The target was a DNA-cytosine methyltransferase from Pseudomonadota.

Target sequence: MNEAARTLRRNQTDAERRLWHLLRDRRLDGWKFRRQHPVGPYVLDLYCADANMVIEIDGGQHDDDEHRKHDEKRTDYLASQGLKVMRFWNNEVMENTTGVLETIREALGPSPQPSPRERGEGEGRCT

Starting nanobody, numbered sequentially along the chain: DVQLVESGGGLVQPGGSLRLSCAASESIFRLYAMAWYRQGPGEQRELVAVIFNDGSANYADSVKGRFTISRDNAKNMVYLLMSNLRPEDTAVYYCNRLGGGPWGQGTQVTVSS

However plausible, the structures and binding effects described here were computed, not measured.

The first mutant had histidine in place of the binder's Gly100, a CDR3 residue that only grazed the target's Glu92. In this variant, interaction with the target was predicted to be disfavoured. The histidine hydrogen-bonded to the target's Thr103 and Gly99 backbone, so the contacts did not explain the loss; the loop may have needed glycine's flexibility. The starting design remained the baseline, the design on which the next mutant was built.

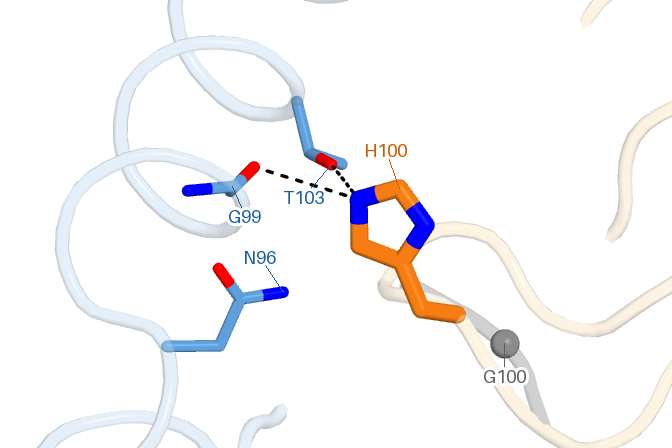
Histidine (orange) in place of Gly100 (gray), with the target's Asn96, Gly99 and Thr103 in blue. In every panel, a dashed line is a polar contact in that particular model; the text counts only contacts that most of the models share.

Aspartate went in place of Leu31 in CDR1, which lay against the target's Asp71 and Glu72 and hydrogen-bonded through its backbone to Arg87. Under this substitution, predicted affinity moved sharply downward. No reliable binding pose emerged, probably because the new carboxylate was repelled by its acidic neighbours.

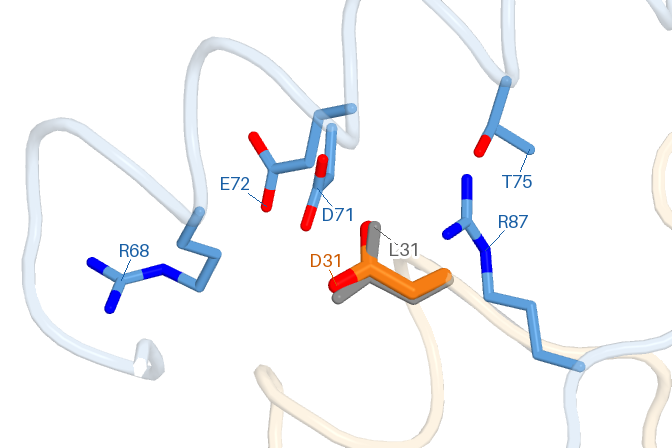
Aspartate in place of Leu31, overlaid on the baseline pose near target Asp71, Glu72 and Arg87.

One mutant combined tyrosine in place of Ser56 in CDR2 with valine in place of Leu98 and leucine in place of Gly100 in CDR3. Leu98 had rested on the target's Met86 and Thr103, while the serine and glycine brushed its Lys84 and Glu92, respectively. Introducing these greatly lowered predicted affinity. The complex could not be modelled with confidence, and no single substitution could be blamed.

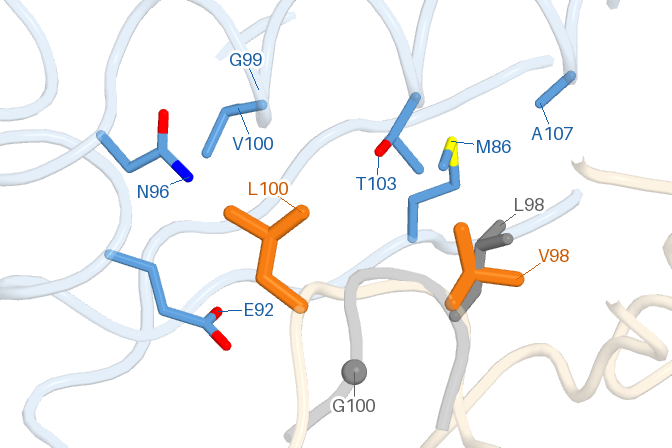
Valine in place of Leu98 and leucine in place of Gly100, with target Met86, Glu92 and Thr103.

Leucine was tried in place of Arg97 in CDR3, which leaned on the target's Trp89 and formed a salt bridge with Glu92. The computed binding call was a loss. Leucine still met Trp89, but the salt bridge was gone, and the binder shifted, losing the packing of its Arg30 and Asp54 against target Glu72 and Ala79. Glu92 seemed to need a polar partner.

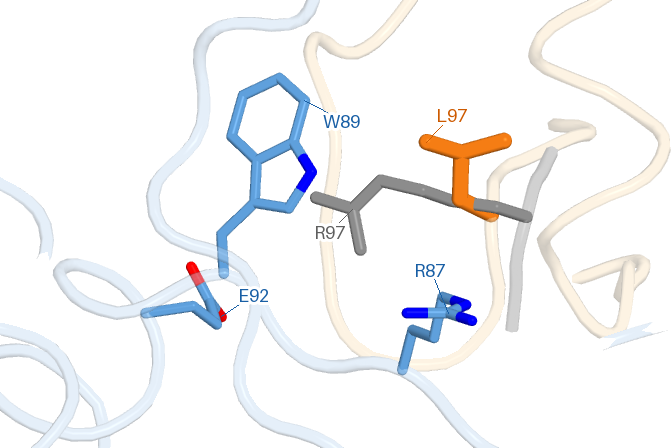
Leucine in place of Arg97, with target Arg87, Trp89 and Glu92.

Next came asparagine in place of Asp54, a CDR2 residue resting on the target's Ala79. Relative to the baseline, this seemed to favour complex formation in the model. Asn54 kept that contact, packed against target Leu83 and hydrogen-bonded to the backbone of Gly82 and Leu83. Unlike a carboxylate, an amide can donate hydrogen bonds to backbone carbonyls, which probably suited this target loop. The mutant became the baseline.

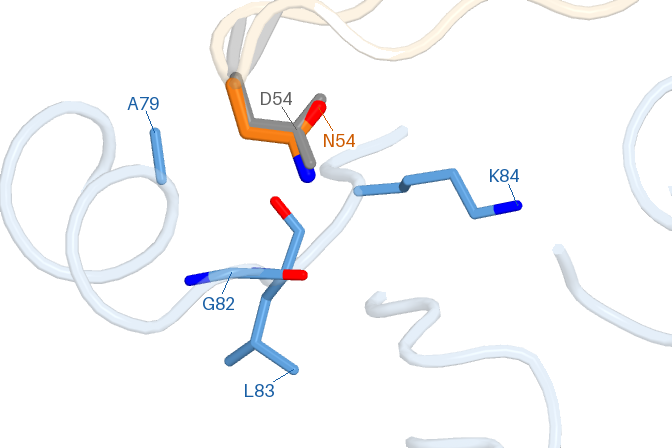
Asparagine in place of Asp54, with target Ala79, Gly82 and Leu83.

Tyrosine was put in place of Leu31, which still touched the target's Asp71, Glu72 and Arg87. In this variant, interaction was predicted to be strongly disfavoured. Tyrosine lay against Asp71 and Arg87 and hydrogen-bonded to the latter, but the binder's Arg30 and Tyr32 lost their packing against target Glu72 and Trp89, and its Asn54 lost the bond to Leu83. Fitting the larger ring may have unsettled these other contacts.

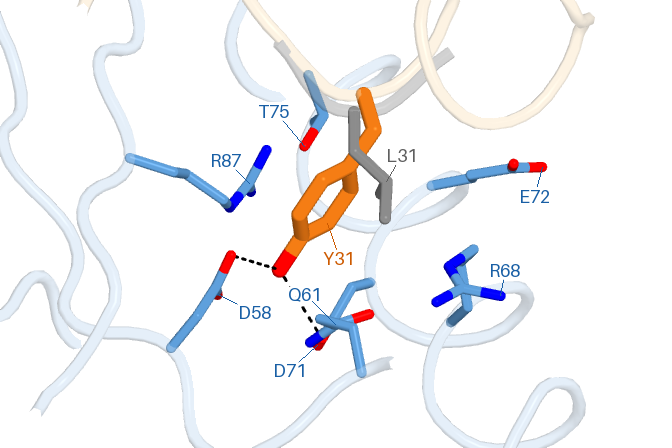
Tyrosine in place of Leu31, with target Asp71, Glu72 and Arg87.

Another mutant carried arginine in place of Tyr32, lysine in place of Arg97 and glutamate in place of Pro102. Tyr32 in CDR1 had hydrogen-bonded to the target's Asp58 and Trp89 and lain against Arg87 and Trp89; Arg97 had engaged target Trp89 and Glu92, and Pro102 had no lasting contact. Under these substitutions, expected affinity fell steeply. No dependable pose was found. Arginine beside the target's Arg87 may have been repelled, though its effect was not isolated.

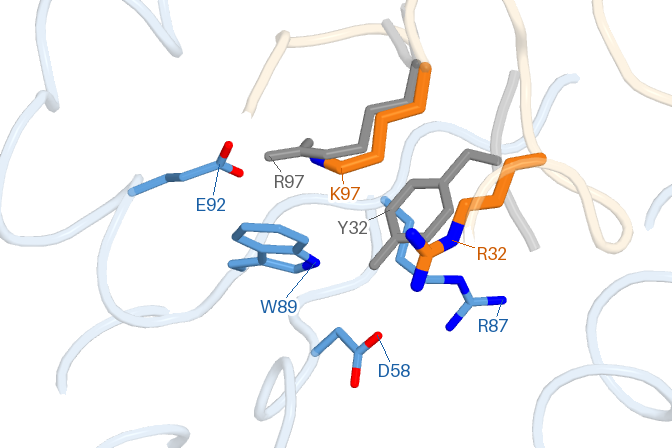
Arginine in place of Tyr32 and lysine in place of Arg97, overlaid on the baseline pose near target Asp58, Arg87, Trp89 and Glu92.

Phenylalanine then went in place of Leu31, beside the target's Asp71 and Glu72. Introducing it lowered the binder's predicted affinity. The residue kept those contacts and the backbone bond to target Arg87, and also reached Arg68. The contacts gave no clear reason, although a rigid ring may have fitted this pose less well than leucine.

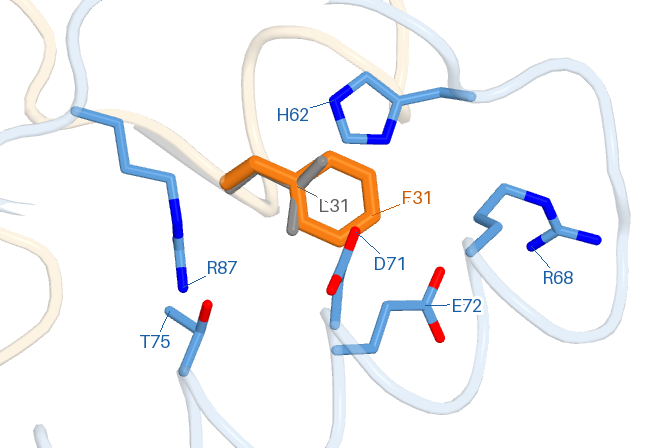
Phenylalanine in place of Leu31, with target Arg68, Asp71, Glu72 and Arg87.

Isoleucine was tried in place of Leu98, which sat against the target's Met86 and Thr103. The computed binding call was a loss. Isoleucine touched the same partners, so shape was the likelier cause: branching next to the backbone may have fitted less comfortably between the target's strand and helix.

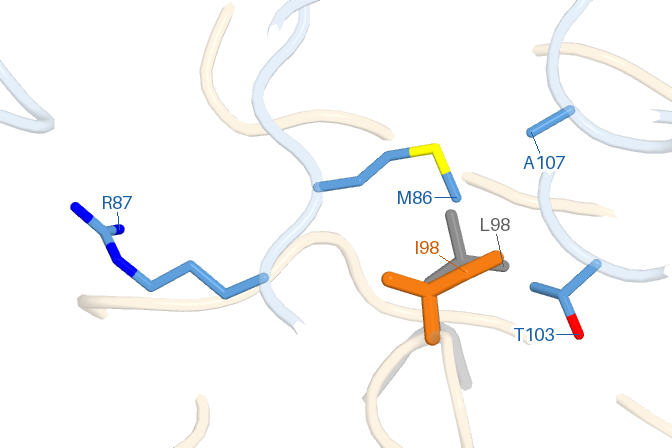
Isoleucine in place of Leu98, with target Met86 and Thr103.

The next mutant had glutamine in place of Asn53, a CDR2 residue touching Thr75 on a target helix. Relative to the baseline, this seemed to leave modelled complex formation about the same. Glutamine kept that contact and hydrogen-bonded to the target's Val85 backbone, while the binder's Asn54 lost its bond to target Leu83. Gains and losses perhaps cancelled, and the substitution was not kept.

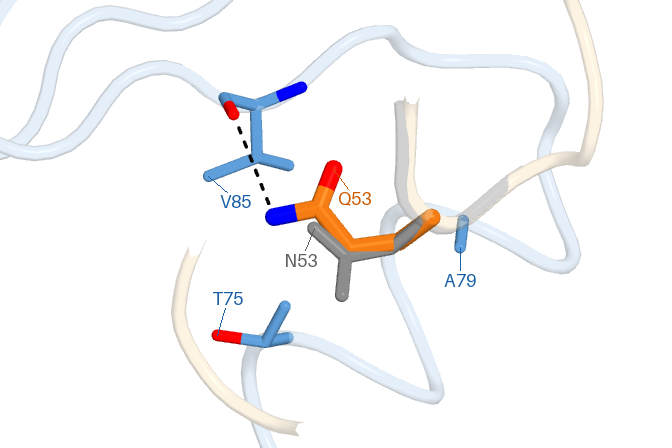
Glutamine in place of Asn53, with target Thr75, Ala79 and Val85.

Tyrosine went in place of Arg97, the partner of the target's Trp89 and Glu92. In this variant, interaction was predicted to be heavily disfavoured. Tyrosine made no persistent contact with the target. It thus gave up both the salt bridge and the Trp89 packing that leucine had preserved, which may explain the size of the loss.

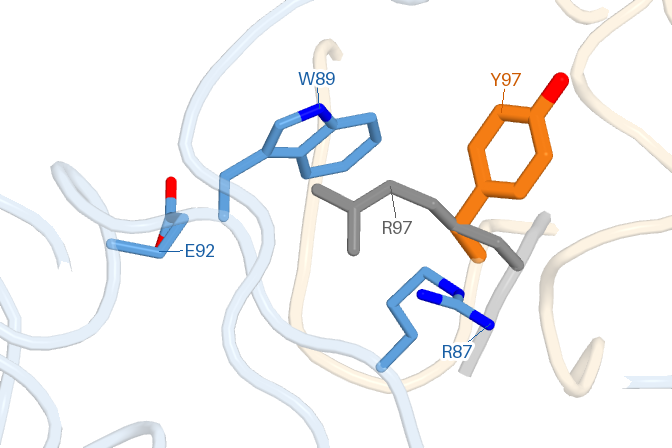
Tyrosine in place of Arg97, with target Arg87, Trp89 and Glu92.

Tryptophan in place of Arg30, phenylalanine in place of Asn58 and glycine in place of Leu98 came together. On the target, the arginine had formed salt bridges with Glu72 and Asp76, the asparagine had bonded to the Ala107 backbone, and the leucine had covered Met86 and Thr103. Under these substitutions, predicted affinity moved far downward. The binder could not be placed reliably, plausibly because all three CDRs lost contacts at once.

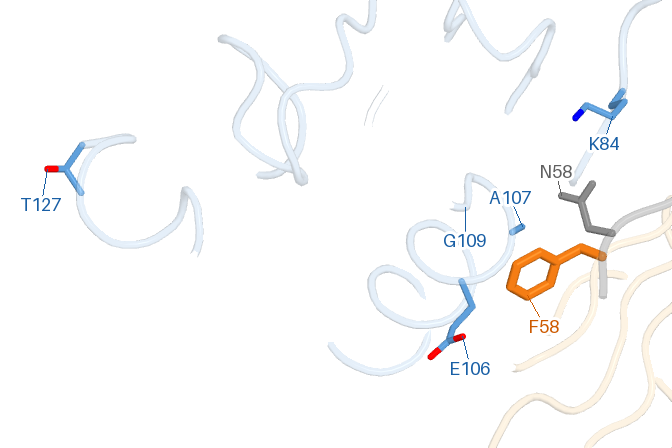
Phenylalanine in place of Asn58, with target Lys84, Glu106 and Ala107.

A further mutant had leucine in place of Phe29, tyrosine in place of Leu31 and glutamine in place of Asn53. Phe29 had no stable contact, Leu31 met the target's Asp71, Glu72 and Arg87, and Asn53 met its Thr75. Introducing the set roughly maintained predicted affinity, and the baseline stayed. Tyr31 now hydrogen-bonded to target Asp58, and Gln53 to the Val85 backbone. Since tyrosine alone had been very costly, one or both companions apparently helped to accommodate it.

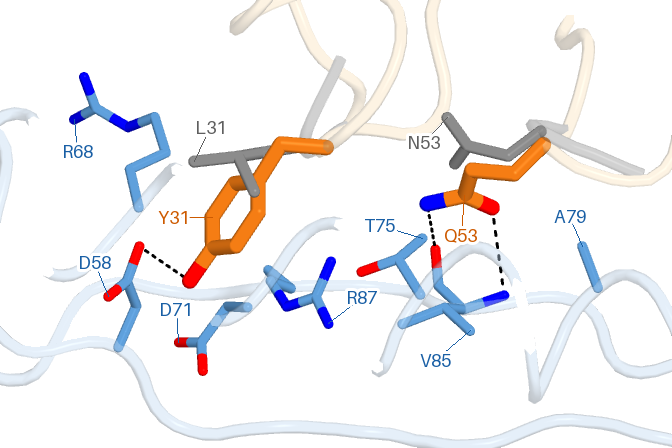
Tyrosine in place of Leu31 and glutamine in place of Asn53, with target Asp58, Thr75, Val85 and Arg87.

Phenylalanine in place of Leu31 was then combined with valine in place of Ala33 and lysine in place of Arg97. On the target, the leucine had touched Asp71, Glu72 and Arg87, the alanine had grazed Val85, and the arginine had held Trp89 and Glu92. The computed binding call was a gain, and this mutant became the baseline.

The binder shifted, setting Phe31 against the target's Asp58, Arg87, Phe88 and Trp89, and Val33 against its Met86. Lys97 hardly reached target Glu92, but Tyr32 left Asp58 and hydrogen-bonded to that glutamate instead. Phenylalanine alone had been unfavourable, so its companions probably enabled a pose in which the ring found aromatic partners.

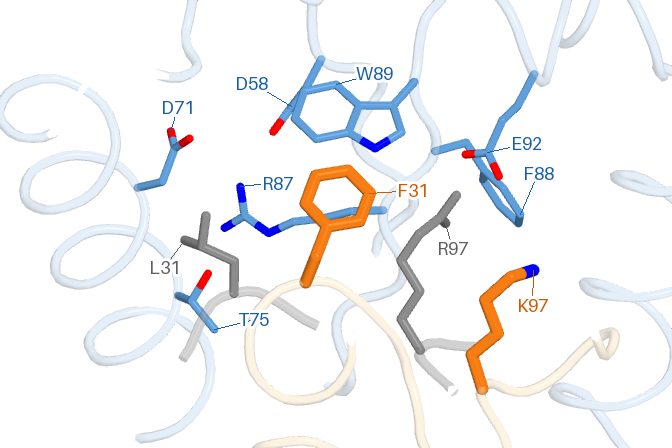
Phenylalanine in place of Leu31 and lysine in place of Arg97, with target Asp58, Arg87, Phe88, Trp89 and Glu92.

Leucine was tried in place of the binder's Gly99 in CDR3, which skimmed the target's Thr103 and Glu106. Relative to the baseline, this seemed to strongly disfavour modelled complex formation. Leucine packed against the target's Phe88, Glu92, Gly99, Val100 and Thr103, but the pose moved: Phe31 left target Asp58 and Phe88, and Arg30 lost its salt bridge to Glu72. The added bulk in CDR3 apparently displaced CDR1.

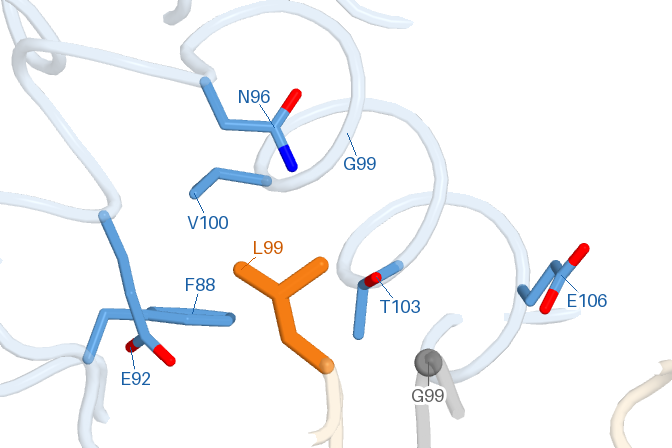
Leucine in place of the binder's Gly99, with target Phe88, Glu92, Val100 and Thr103.

Leucine went back in place of Phe31, which lay against the target's Asp58, Arg87, Phe88 and Trp89. In this variant, interaction was predicted to be strongly disfavoured. The binder shifted, leucine returned to target Asp71 and Glu72, and Tyr32 lost its hold on target Glu92. With Val33 and Lys97 present, the ring appeared necessary to maintain the baseline's pose.

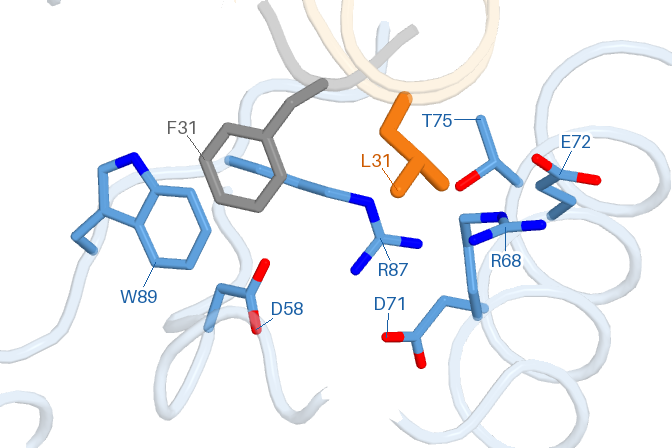
Leucine in place of Phe31, with target Asp58, Asp71, Glu72, Arg87 and Trp89.

Another mutant had leucine in place of Phe29, alanine in place of Val33 and aspartate in place of Asn54. Phe29 had no regular partner, Val33 touched the target's Met86, and Asn54 met its Ala79 and Gly82 backbone. Under these substitutions, expected affinity dropped sharply. Leu29 made no lasting contact, Ala33 and Asp54 only brushed the target, and in the shifted pose Phe31 lost target Phe88 and Trp89. This suggested that Val33, Asn54 or both supported the ring's placement.

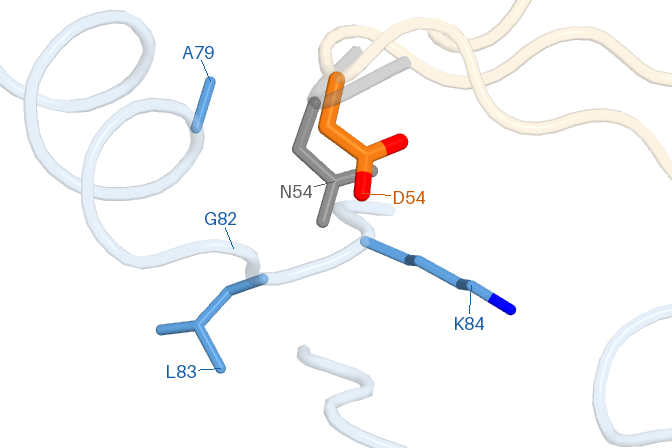
Aspartate in place of Asn54, with target Ala79, Gly82, Leu83 and Lys84.

Aspartate in place of Tyr32, lysine in place of Asn53 and threonine in place of Ser56 were made together. On the target, the tyrosine had bonded to Glu92, the asparagine had touched Thr75 and bonded to the Val85 backbone, and the serine had grazed Lys84. Introducing them greatly lowered predicted affinity, and no trustworthy pose remained. Aspartate facing Glu92 was a plausible cause, but the effects could not be separated.

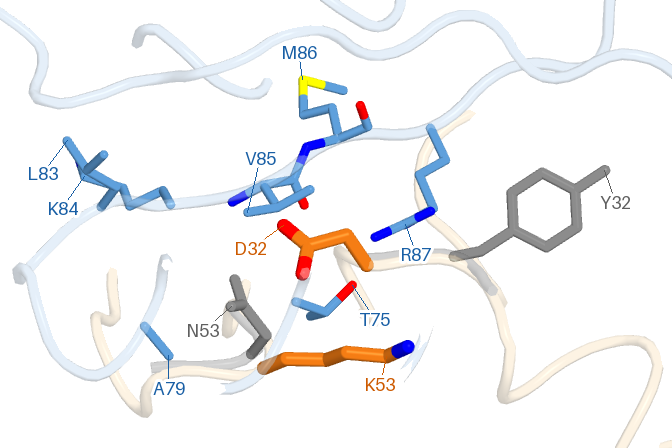
Lysine in place of Asn53 and aspartate in place of Tyr32, overlaid on the baseline pose near target Thr75, Val85 and Arg87.

The best design overall carried phenylalanine in place of Leu31, valine in place of Ala33, asparagine in place of Asp54 and lysine in place of Arg97. It was predicted to bind far better than the start, through a confidently modelled interface.

Final sequence: DVQLVESGGGLVQPGGSLRLSCAASESIFRFYVMAWYRQGPGEQRELVAVIFNNGSANYADSVKGRFTISRDNAKNMVYLLMSNLRPEDTAVYYCNKLGGGPWGQGTQVTVSS

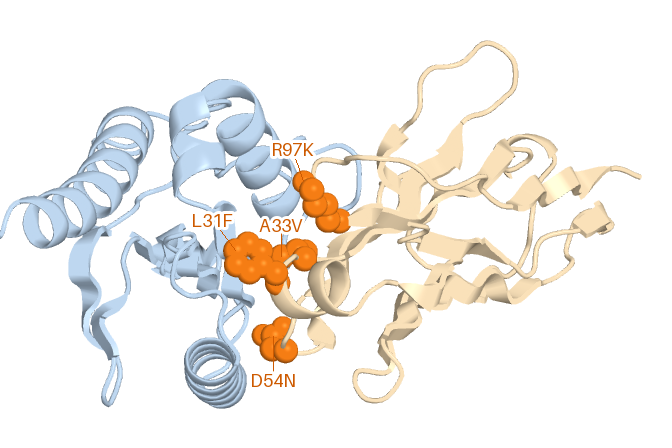
The final complex, with the target pale blue, the binder pale orange and the side chains that differ from the start as orange spheres.

The predictions favoured a binder that covered the target's strand from Met86 to Trp89 with hydrophobic CDR1 side chains: phenylalanine at 31 and valine at 33, which arrived as a set with lysine at 97. The flanking acidic residues were paired, target Glu72 with Arg30 and target Glu92 with Tyr32. In CDR2, neutral amides at 53 and 54 suited the target's backbone at Val85 and Gly82. Phe52 and Asn58 met the target's Ala107, and framework Leu47 its Glu106, although none of these was tested alone. In CDR3, the predictions preferred leucine at 98, against the target helix bearing Thr103, followed by glycines at 99 and 100.

They disfavoured aspartate at binder positions 31 and 54, isoleucine at 98, bulk at 99 or 100, and uncharged replacements at 97 that left Glu92 without its partner. Added contacts were no guarantee of a predicted gain, and a ring at 31 was favoured only when the other substitutions let it sit against the target's Phe88 and Trp89.